Interviewer: The target is a nitroreductase family deazaflavin-dependent oxidoreductase.

Target sequence: MKSDTRRSGRWLRWMYRGGRPNRLARAMNRSWTVVHSSGLVPRLVTLEVPGRRTGRIISFPLVMADHRGERYLVAMLGQHTNWVLNLRANGDRAVLRHGRRTSVRLVEVEPAERAPILRRYLALAPGARPHIPVDRHAPLEDFHKIAAQIPVFRLTAP

Starting binder: EEEEEEEEEEEEELDDFFDELEEEVQDGPTPDDMLEALEKLFKILKREFKEFLKEKKDDDDDDDDDAEAFLYLLLILIDAIEEYKEYRRENQ

Co-folded model of the target and the binder:
Amino acid sequence: MKSDTRRSGRWLRWMYRGGRPNRLARAMNRSWTVVHSSGLVPRLVTLEVPGRRTGRIISFPLVMADHRGERYLVAMLGQHTNWVLNLRANGDRAVLRHGRRTSVRLVEVEPAERAPILRRYLALAPGARPHIPVDRHAPLEDFHKIAAQIPVFRLTAP
Amino acid sequence: EEEEEEEEEEEEELDDFFDELEEEVQDGPTPDDMLEALEKLFKILKREFKEFLKEKKDDDDDDDDDAEAFLYLLLILIDAIEEYKEYRRENQ
């Protein structure tokens, strides 16, 4: 509401500065050269989803998990993570950027089928370890115990 | 005004940082060069994230989405850093 005021000092300091890209967006853009040089490119994807309130397209960098020929995205911050909320508001459809941009539909994986995917994901994404309360070396049954808390989505054709 | 000038200087310093960092990862960097570059990047992005969080509004959905997207970038950098640290340990 008040964020719609283009001339407010708060707007000028916080979100927009005379039409220039904001500092956060610039930092993200400049980071990609370094990130791509790191060798993570095969599993690094960007999920483009409209924000559920404004419709602005937001790009979420995510680690994709491959498992038995299928590709998955994991909501490691839980079912209330913003990209999941935005996805749901957009009919479970998004654009996936992985080299090329493709339209995708994300199909939620049943909790009983999540555990091997979550273990694979934790091996691929060490940064997720504080957010998934199972050791990456734990037996599969420990992943089953927490699987219902962590949504997993299979990437499919729209 | 003075806030606008200060912001422009900060953006130019950030661009200079990235110009230098991109040169460090050009032309087939060693794993140690890559680890150093990733750690420098993580430090700067973490600082930028903290500054953003101080000023974001709790009830602004765009701020929440931008913060989450940036958090995922920081987590990806942790992934890369850990991979290079594990490589270094295994080759010593």
């Amino acid at each position: 509401m008040k964020s719609d005021t283009r001339r407010s000092g708060r707007w000028l300091r916080w979100m927009y500065r005379g039409g220039r890209p904001n500092r956060l967006a610039r930092a993200m853009n400049r980071s990609w050269t370094v990130v791509h040089s790191s060798g993570l490119v095969p599993r690094l994807v960007t999920l483009e989803v409209p924000g559920r309130r404004t419709g602005r397209i937001i790009s979420f960098p995510l680690v994709m998990a491959d498992h038995r020929g299928e590709r998955y995205l994991v909501a490691m911050l839980g079912q209330h993570t913003n990209w999941v909320l935005n996805l749901r508001a957009n009919g479970d459809r998004a654009v996936l950027r992985h080299g090329r941009r493709t339209s995708v539909r994300l199909v939620e994986v049943e909790p009983a089928e999540r555990a091997p995917i979550l273990r694979r994901y934790l091996a691929l994404a060490p940064g997720a370890r504080p957010h998934i309360p199972v050791d990456r070396h734990a037996p599969l049954e420990d992943f089953h115990k927490i699987a219902a808390q962590i949504p997993v989505f299979r990437l499919t054709a729209p | 005004e003075e806030e606008e000038e200060e912001e422009e200087e900060e953006e130019e310093e950030l661009d200079d940082f990235f110009d230098e960092l991109e040169e460090e990862v050009q032309d087939g960097p060693t794993p140690d060069d890559m680890l150093e570059a990733l750690e420098k990047l993580f430090k700067i992005l973490k600082r930028e994230f903290k500054e953003f969080l101080k000023e974001k509004k709790d009830d602004d959905d765009d701020d929440d989405d931008d913060a989450e997207a940036f958090l995922y970038l920081l987590l990806i950098l942790i992934d890369a850093i850990e991979e290079y640290k594990e490589y270094r340990r295994e080759n010593q």

Designer: All structures and binding effects here are computed, so they are presumably sensible estimates, but none is measured.

Interviewer: Is predicted binding worse or better with F18Q+K54I?

Designer: Worse. On the binder's first helix, F18 rests against target A27, R30 and S31, whereas glutamine finds no steady partner. The binder shifts, losing salt bridges to target R26 and R30. Position 54 makes no lasting contact either way, so I suspect the missing ring.

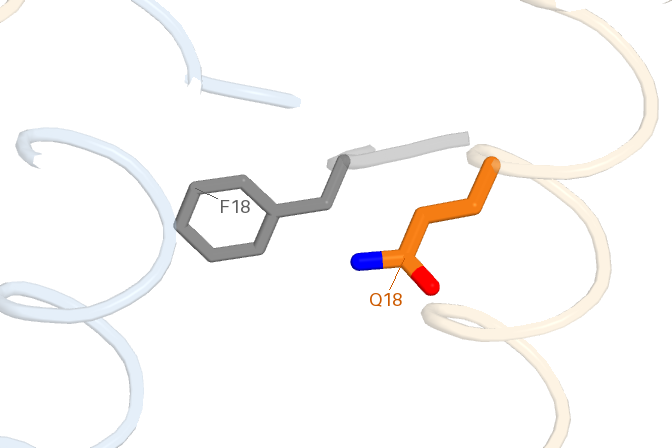
F18Q, with no target residue near enough to draw; close-ups show old side chains in gray, new ones in orange and target residues in blue. Dashes in these pictures mark polar contacts in a single prediction; the discussion ignores those that don't recur across predictions.

Interviewer: How does E10T+E22W look for binding?

Designer: Poor; predicted binding deteriorates. Binder position 10 loses its backbone hydrogen bond to target R23. Tryptophan at 22 still touches target T33 but cannot replace glutamate's salt bridge to R30. This arginine-rich target helix probably favors acidic partners.

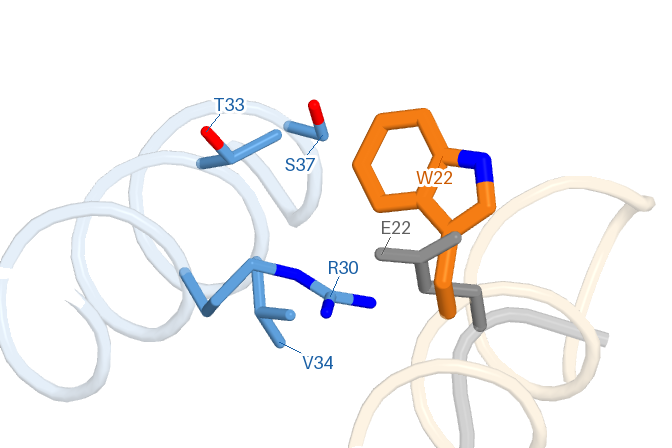
E22W with target R30, T33, V34 and S37.

Interviewer: Does F18V+K56M bind better than the best design so far?

Designer: No, it's predicted to be poorer. The smaller valine reaches only target R30, giving up A27 and S31, and the binder shifts. Neither residue at binder loop position 56 engages the target steadily.

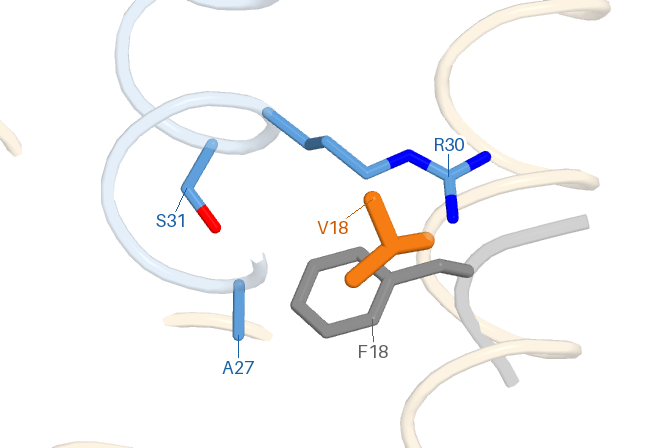
F18V with target A27, R30 and S31.

Interviewer: Is binding expected to be worse or better with F52E+E68D?

Designer: Far worse, with no reliable placement. Binder F52 covers target L24, an unwelcoming neighbor for a charge. E68, on the binder's third helix, hydrogen-bonds to target T81 and the backbone of N82 and W83. Aspartate may be too short for that.

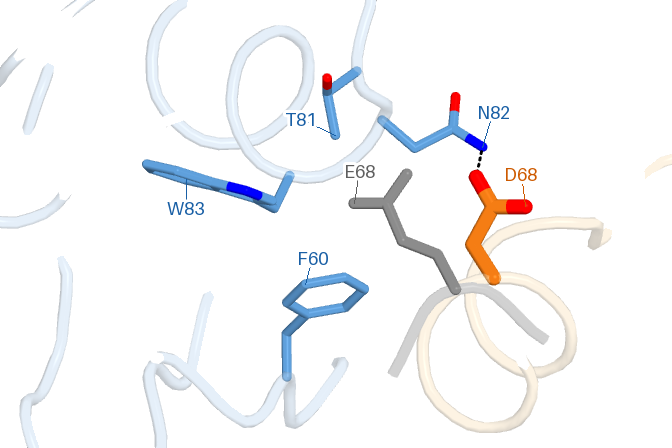
E68D with target F60, T81, N82 and W83.

Interviewer: How does E68N+F70Y look?

Designer: Very poor; predicted binding falls sharply and the placement is uncertain. Asparagine also shortens binder position 68, and removes its charge. Tyrosine adds a hydroxyl where binder F70 meets nonpolar target L24 and M28. Either could be responsible.

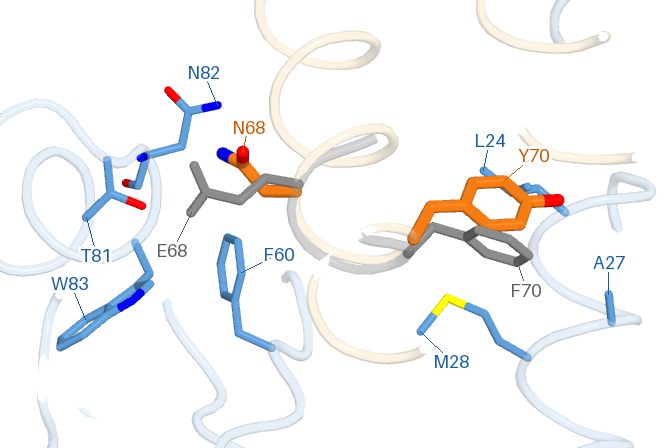
E68N+F70Y with target L24, A27, M28, F60, T81, N82 and W83.

Interviewer: Does L38Q+E83M beat the best design so far?

Designer: No, it's predicted to be much poorer, without a dependable pose. L38, on the binder's second helix, leans on target S38, and binder E83 pairs with target R43. The mutant makes the first polar and neutralizes the second.

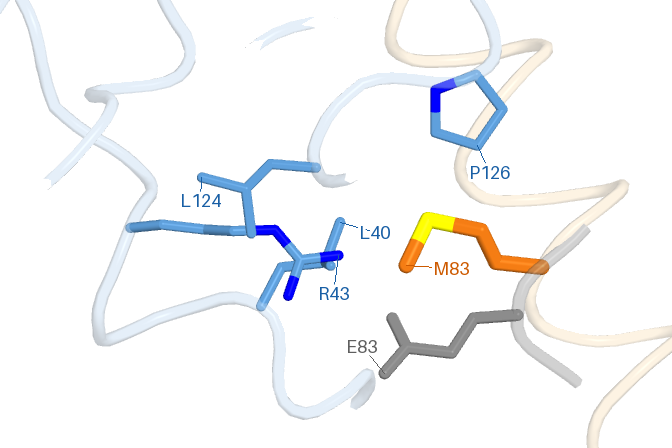
E83M with target L40, R43, L124 and P126.

Interviewer: Is predicted binding worse or better with D19G+L38R?

Designer: Far worse, and the binder has no clear placement. Glycine removes binder D19's salt bridge to target R30 and may loosen the helix. Arginine, like glutamine earlier, puts a polar group at binder 38, which may need to stay hydrophobic.

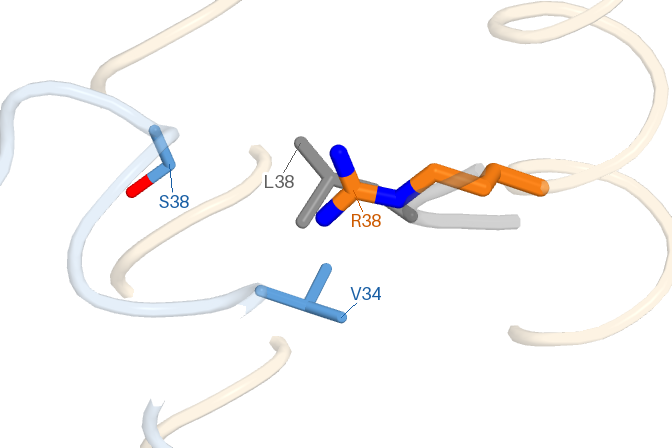
L38R with target V34 and S38.

Interviewer: How does V25P+E48D look for binding?

Designer: Poor; modelled binding weakens. Proline, which tends to disrupt helices, loses binder V25's contacts with target V34 and S37. The binder moves, and its shortened acid at 48 loses the salt bridge to target R23, only grazing S8 and W11.

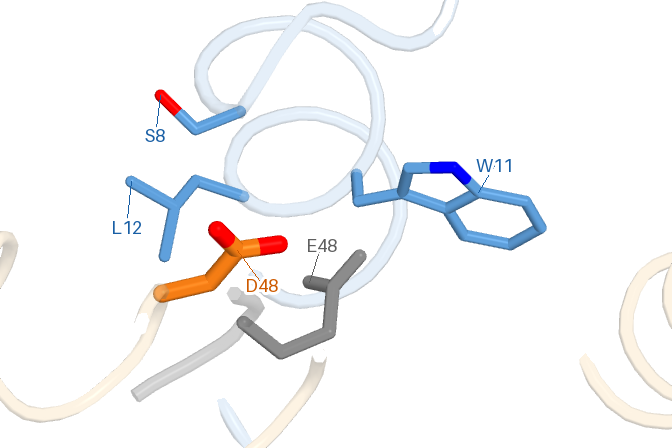
E48D with target S8, W11 and L12.

Interviewer: Is E8R+F18Q a better binder than the best design so far?

Designer: No, it's predicted to be poorer. Binder position 8 has no steady partner before or after. Q18 touches target R30 and T33 but leaves A27 and S31. The shifted binder gains salt bridges to target R23 while losing others to R30.

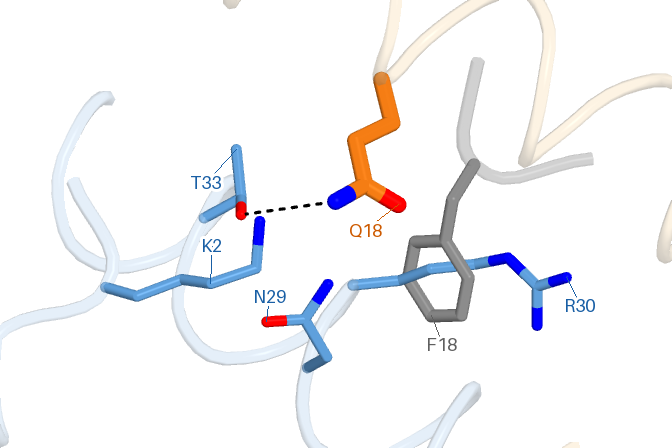
F18Q with target K2, N29, R30 and T33.

Interviewer: Is binding expected to be worse or better with F18Y+L21H?

Designer: Worse, with an uncertain pose. Tyrosine keeps the ring at binder 18 but adds a hydroxyl, and histidine replaces the leucine against target V34. Both add polarity, which may suit this patch badly.

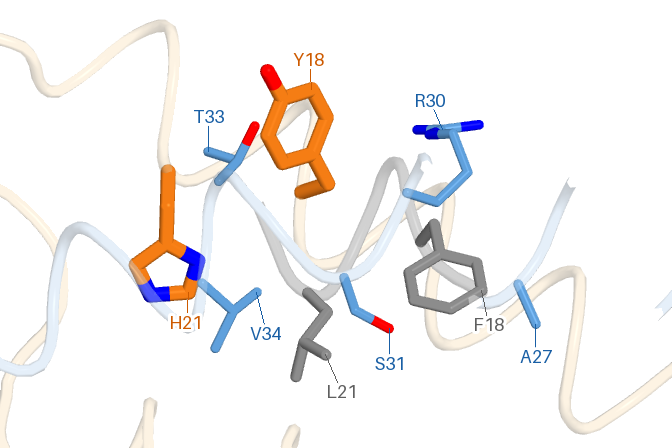
F18Y+L21H with target A27, R30, S31, T33 and V34.

Interviewer: How does K56R+D66A look?

Designer: Poor; predicted binding declines. Binder position 56 still has no steady contact. Binder D66 forms a salt bridge with the target's R56, while alanine merely brushes target W11, apparently offering little in exchange. Binder D64's backbone hydrogen bond to target N82 also disappears.

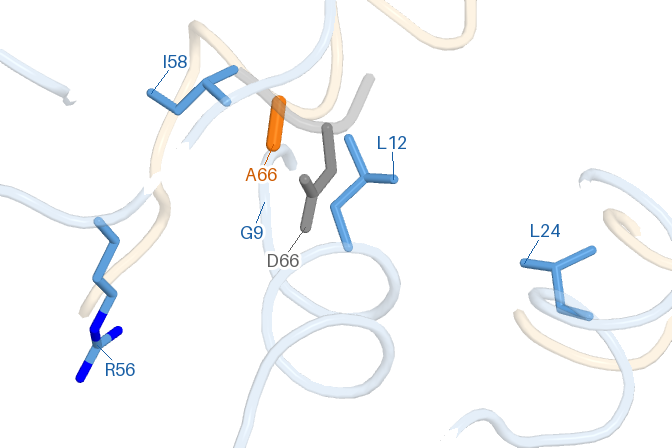
D66A with target G9, L12, L24, R56 and I58.

Interviewer: Does D66L+D79S improve on the best design so far?

Designer: Yes, it's the better predicted binder, and both mutations carry forward. Leucine also gives up the salt bridge, but unlike alanine it nestles against target P21, L24 and A25. Binder S79 retains aspartate's contacts with target A125 and P126 and its hydrogen bond to G127's backbone. The new hydrophobic packing plausibly helps, though shedding the charge at 79 could too.

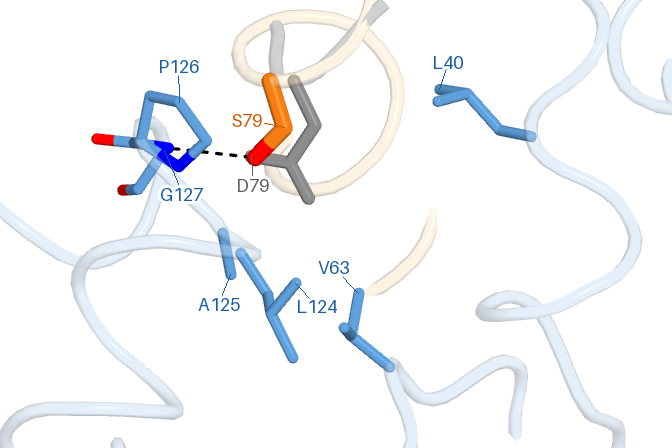
D79S with target L40, V63, L124, A125, P126 and G127.

Interviewer: Is predicted binding worse or better with M34R+Y84P?

Designer: Worse. Binder position 34 leaves target S37 and S38 for L40, and proline loses binder Y84's hydrogen bond to the S38 backbone. The binder shifts, and its D61 and D62 lose contacts with target R53 and T54.

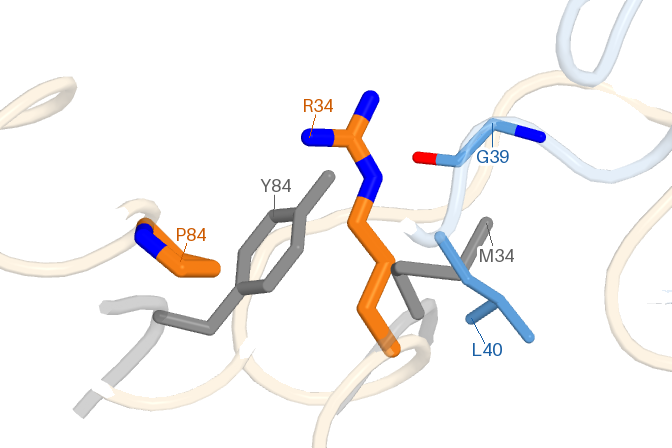
M34R+Y84P with target G39 and L40.

Interviewer: How does F18Y+D62I look for binding?

Designer: Very poor; predicted binding drops steeply, with no trustworthy pose. Isoleucine cannot reproduce binder D62's hydrogen bond to target T54 or salt bridge to R56. The added hydroxyl at binder 18, near target A27 and R30, may contribute too.

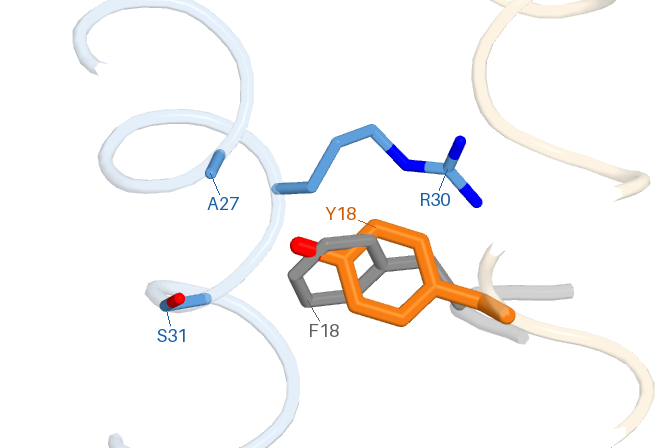
F18Y with target A27, R30 and S31.

Interviewer: Does D65F+S79D bind better than the best design so far?

Designer: No, it's predicted to be far poorer and has no settled placement. Binder D65 pairs with target R52 and hydrogen-bonds to N86, and phenylalanine can do neither. The starting binder docks with aspartate at 79, so I suspect D65F more.

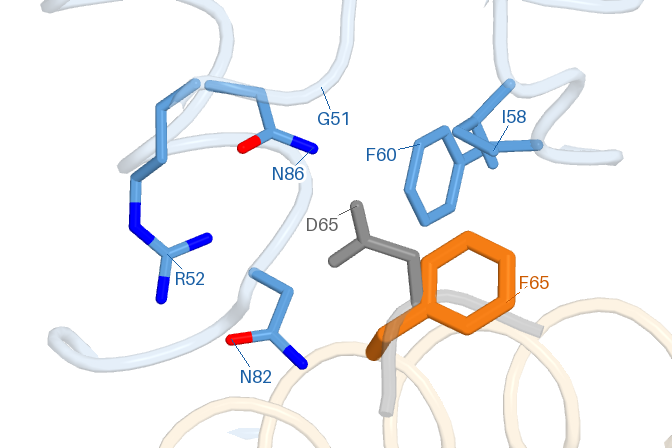
D65F with target G51, R52, I58, F60, N82 and N86.

Interviewer: Is binding expected to be worse or better with F18N+F49M?

Designer: Far worse, with the placement unresolved. Small, polar asparagine replaces the ring against target A27 and R30. Binder F49 hardly reaches target L24, so its contacts explain little, though it could support the binder's fold.

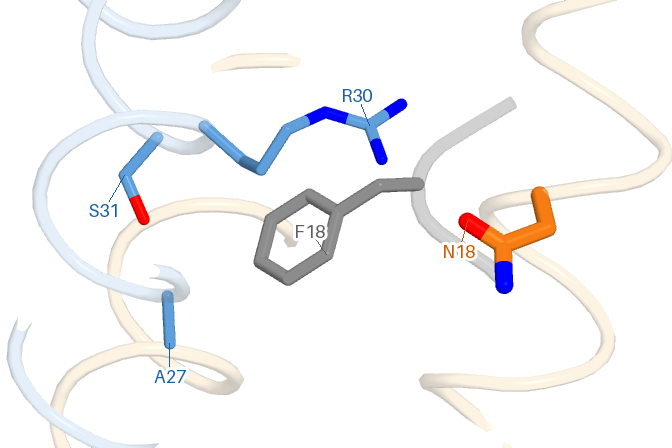
F18N with target A27, R30 and S31.

Interviewer: How does D61E+L71Y look?

Designer: Promising: predicted binding improves, and both mutations are kept. Binder D61 forms a salt bridge with target R53. The longer glutamate instead lies along the target's G51 to T54, hydrogen-bonding to the backbone of R52, R53 and T54. Binder Y71 keeps leucine's contact with target L77 and adds a hydrogen bond to H131. Together these seem to outweigh lost salt bridges, including those to target R43 and R52.

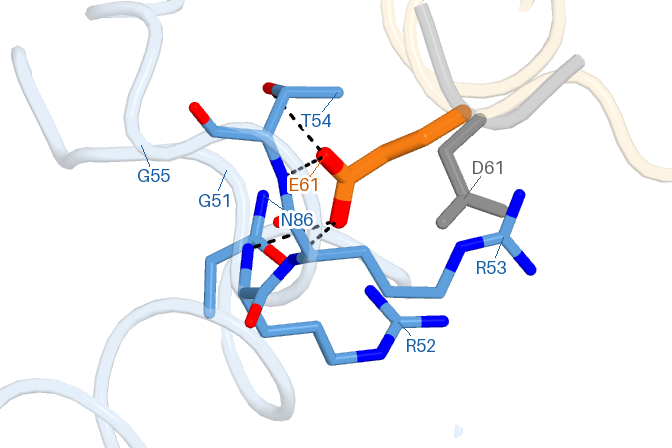
D61E with target G51, R52, R53, T54, G55 and N86.

Interviewer: Is A69E+S79T better than the best design so far?

Designer: No, it's predicted to be poorer. Binder A69 fits against target M28 and F60, while glutamate loses both and touches P61. Threonine at 79 keeps serine's contacts and adds target L40, so the bulk and charge at 69 are the likelier problem.

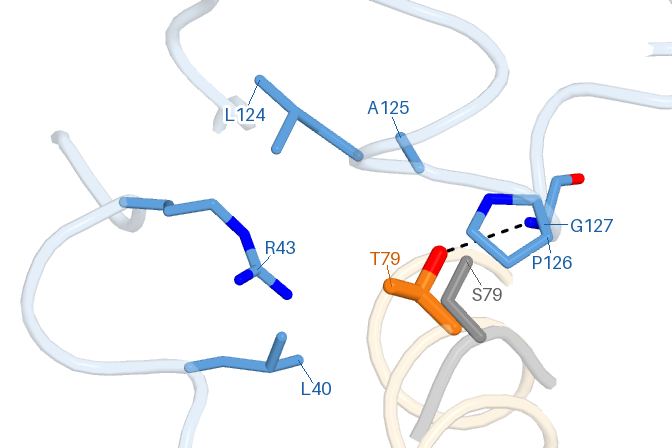
S79T with target L40, R43, L124, A125, P126 and G127.

Interviewer: Which design is best overall?

Designer: The one carrying D61E+D66L+L71Y+D79S. It is predicted to bind far better than the start, with a confidently modelled interface.

Final binder: EEEEEEEEEEEEELDDFFDELEEEVQDGPTPDDMLEALEKLFKILKREFKEFLKEKKDDDEDDDDLAEAFYYLLLILISAIEEYKEYRRENQ

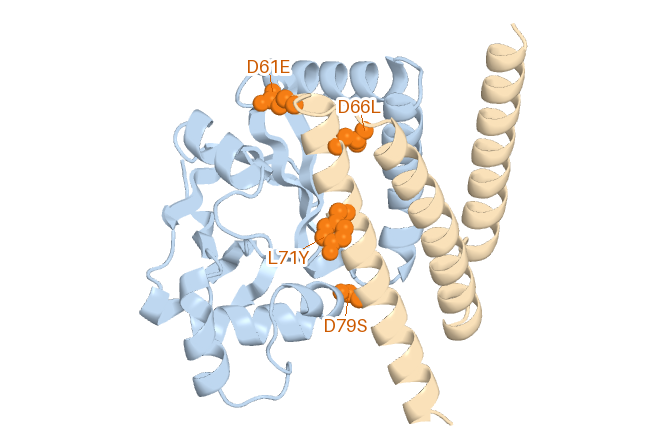
The final complex, with the target pale blue, the binder pale orange and side chains that differ from the start as orange spheres.

Interviewer: What does this target want from a binder?

Designer: The mutations come in pairs, so single positions remain inferences. On the binder's first two helices, the predictions favor acids at 15, 19, 22 and 48 facing the target's arginines, with hydrophobic residues at 21, 25, 34, 38 and 52. Every mutant replacing binder F18 fares worse.

On the third helix, they favor glutamates at binder 61 and 68 to reach the target's backbone, and aspartates at 62 and 65. Binder L66, A69 and F70 suit the nonpolar surface around target L24 and M28. Y71 and Y72 combine packing with hydrogen bonds, and serine suffices at 79.

They disfavor shortening the glutamates at 48 and 68, putting proline or glycine in the contacting helices, and adding charge or polarity to hydrophobic contacts. Giving up a salt bridge looks worthwhile only when substantial packing or hydrogen bonding takes its place.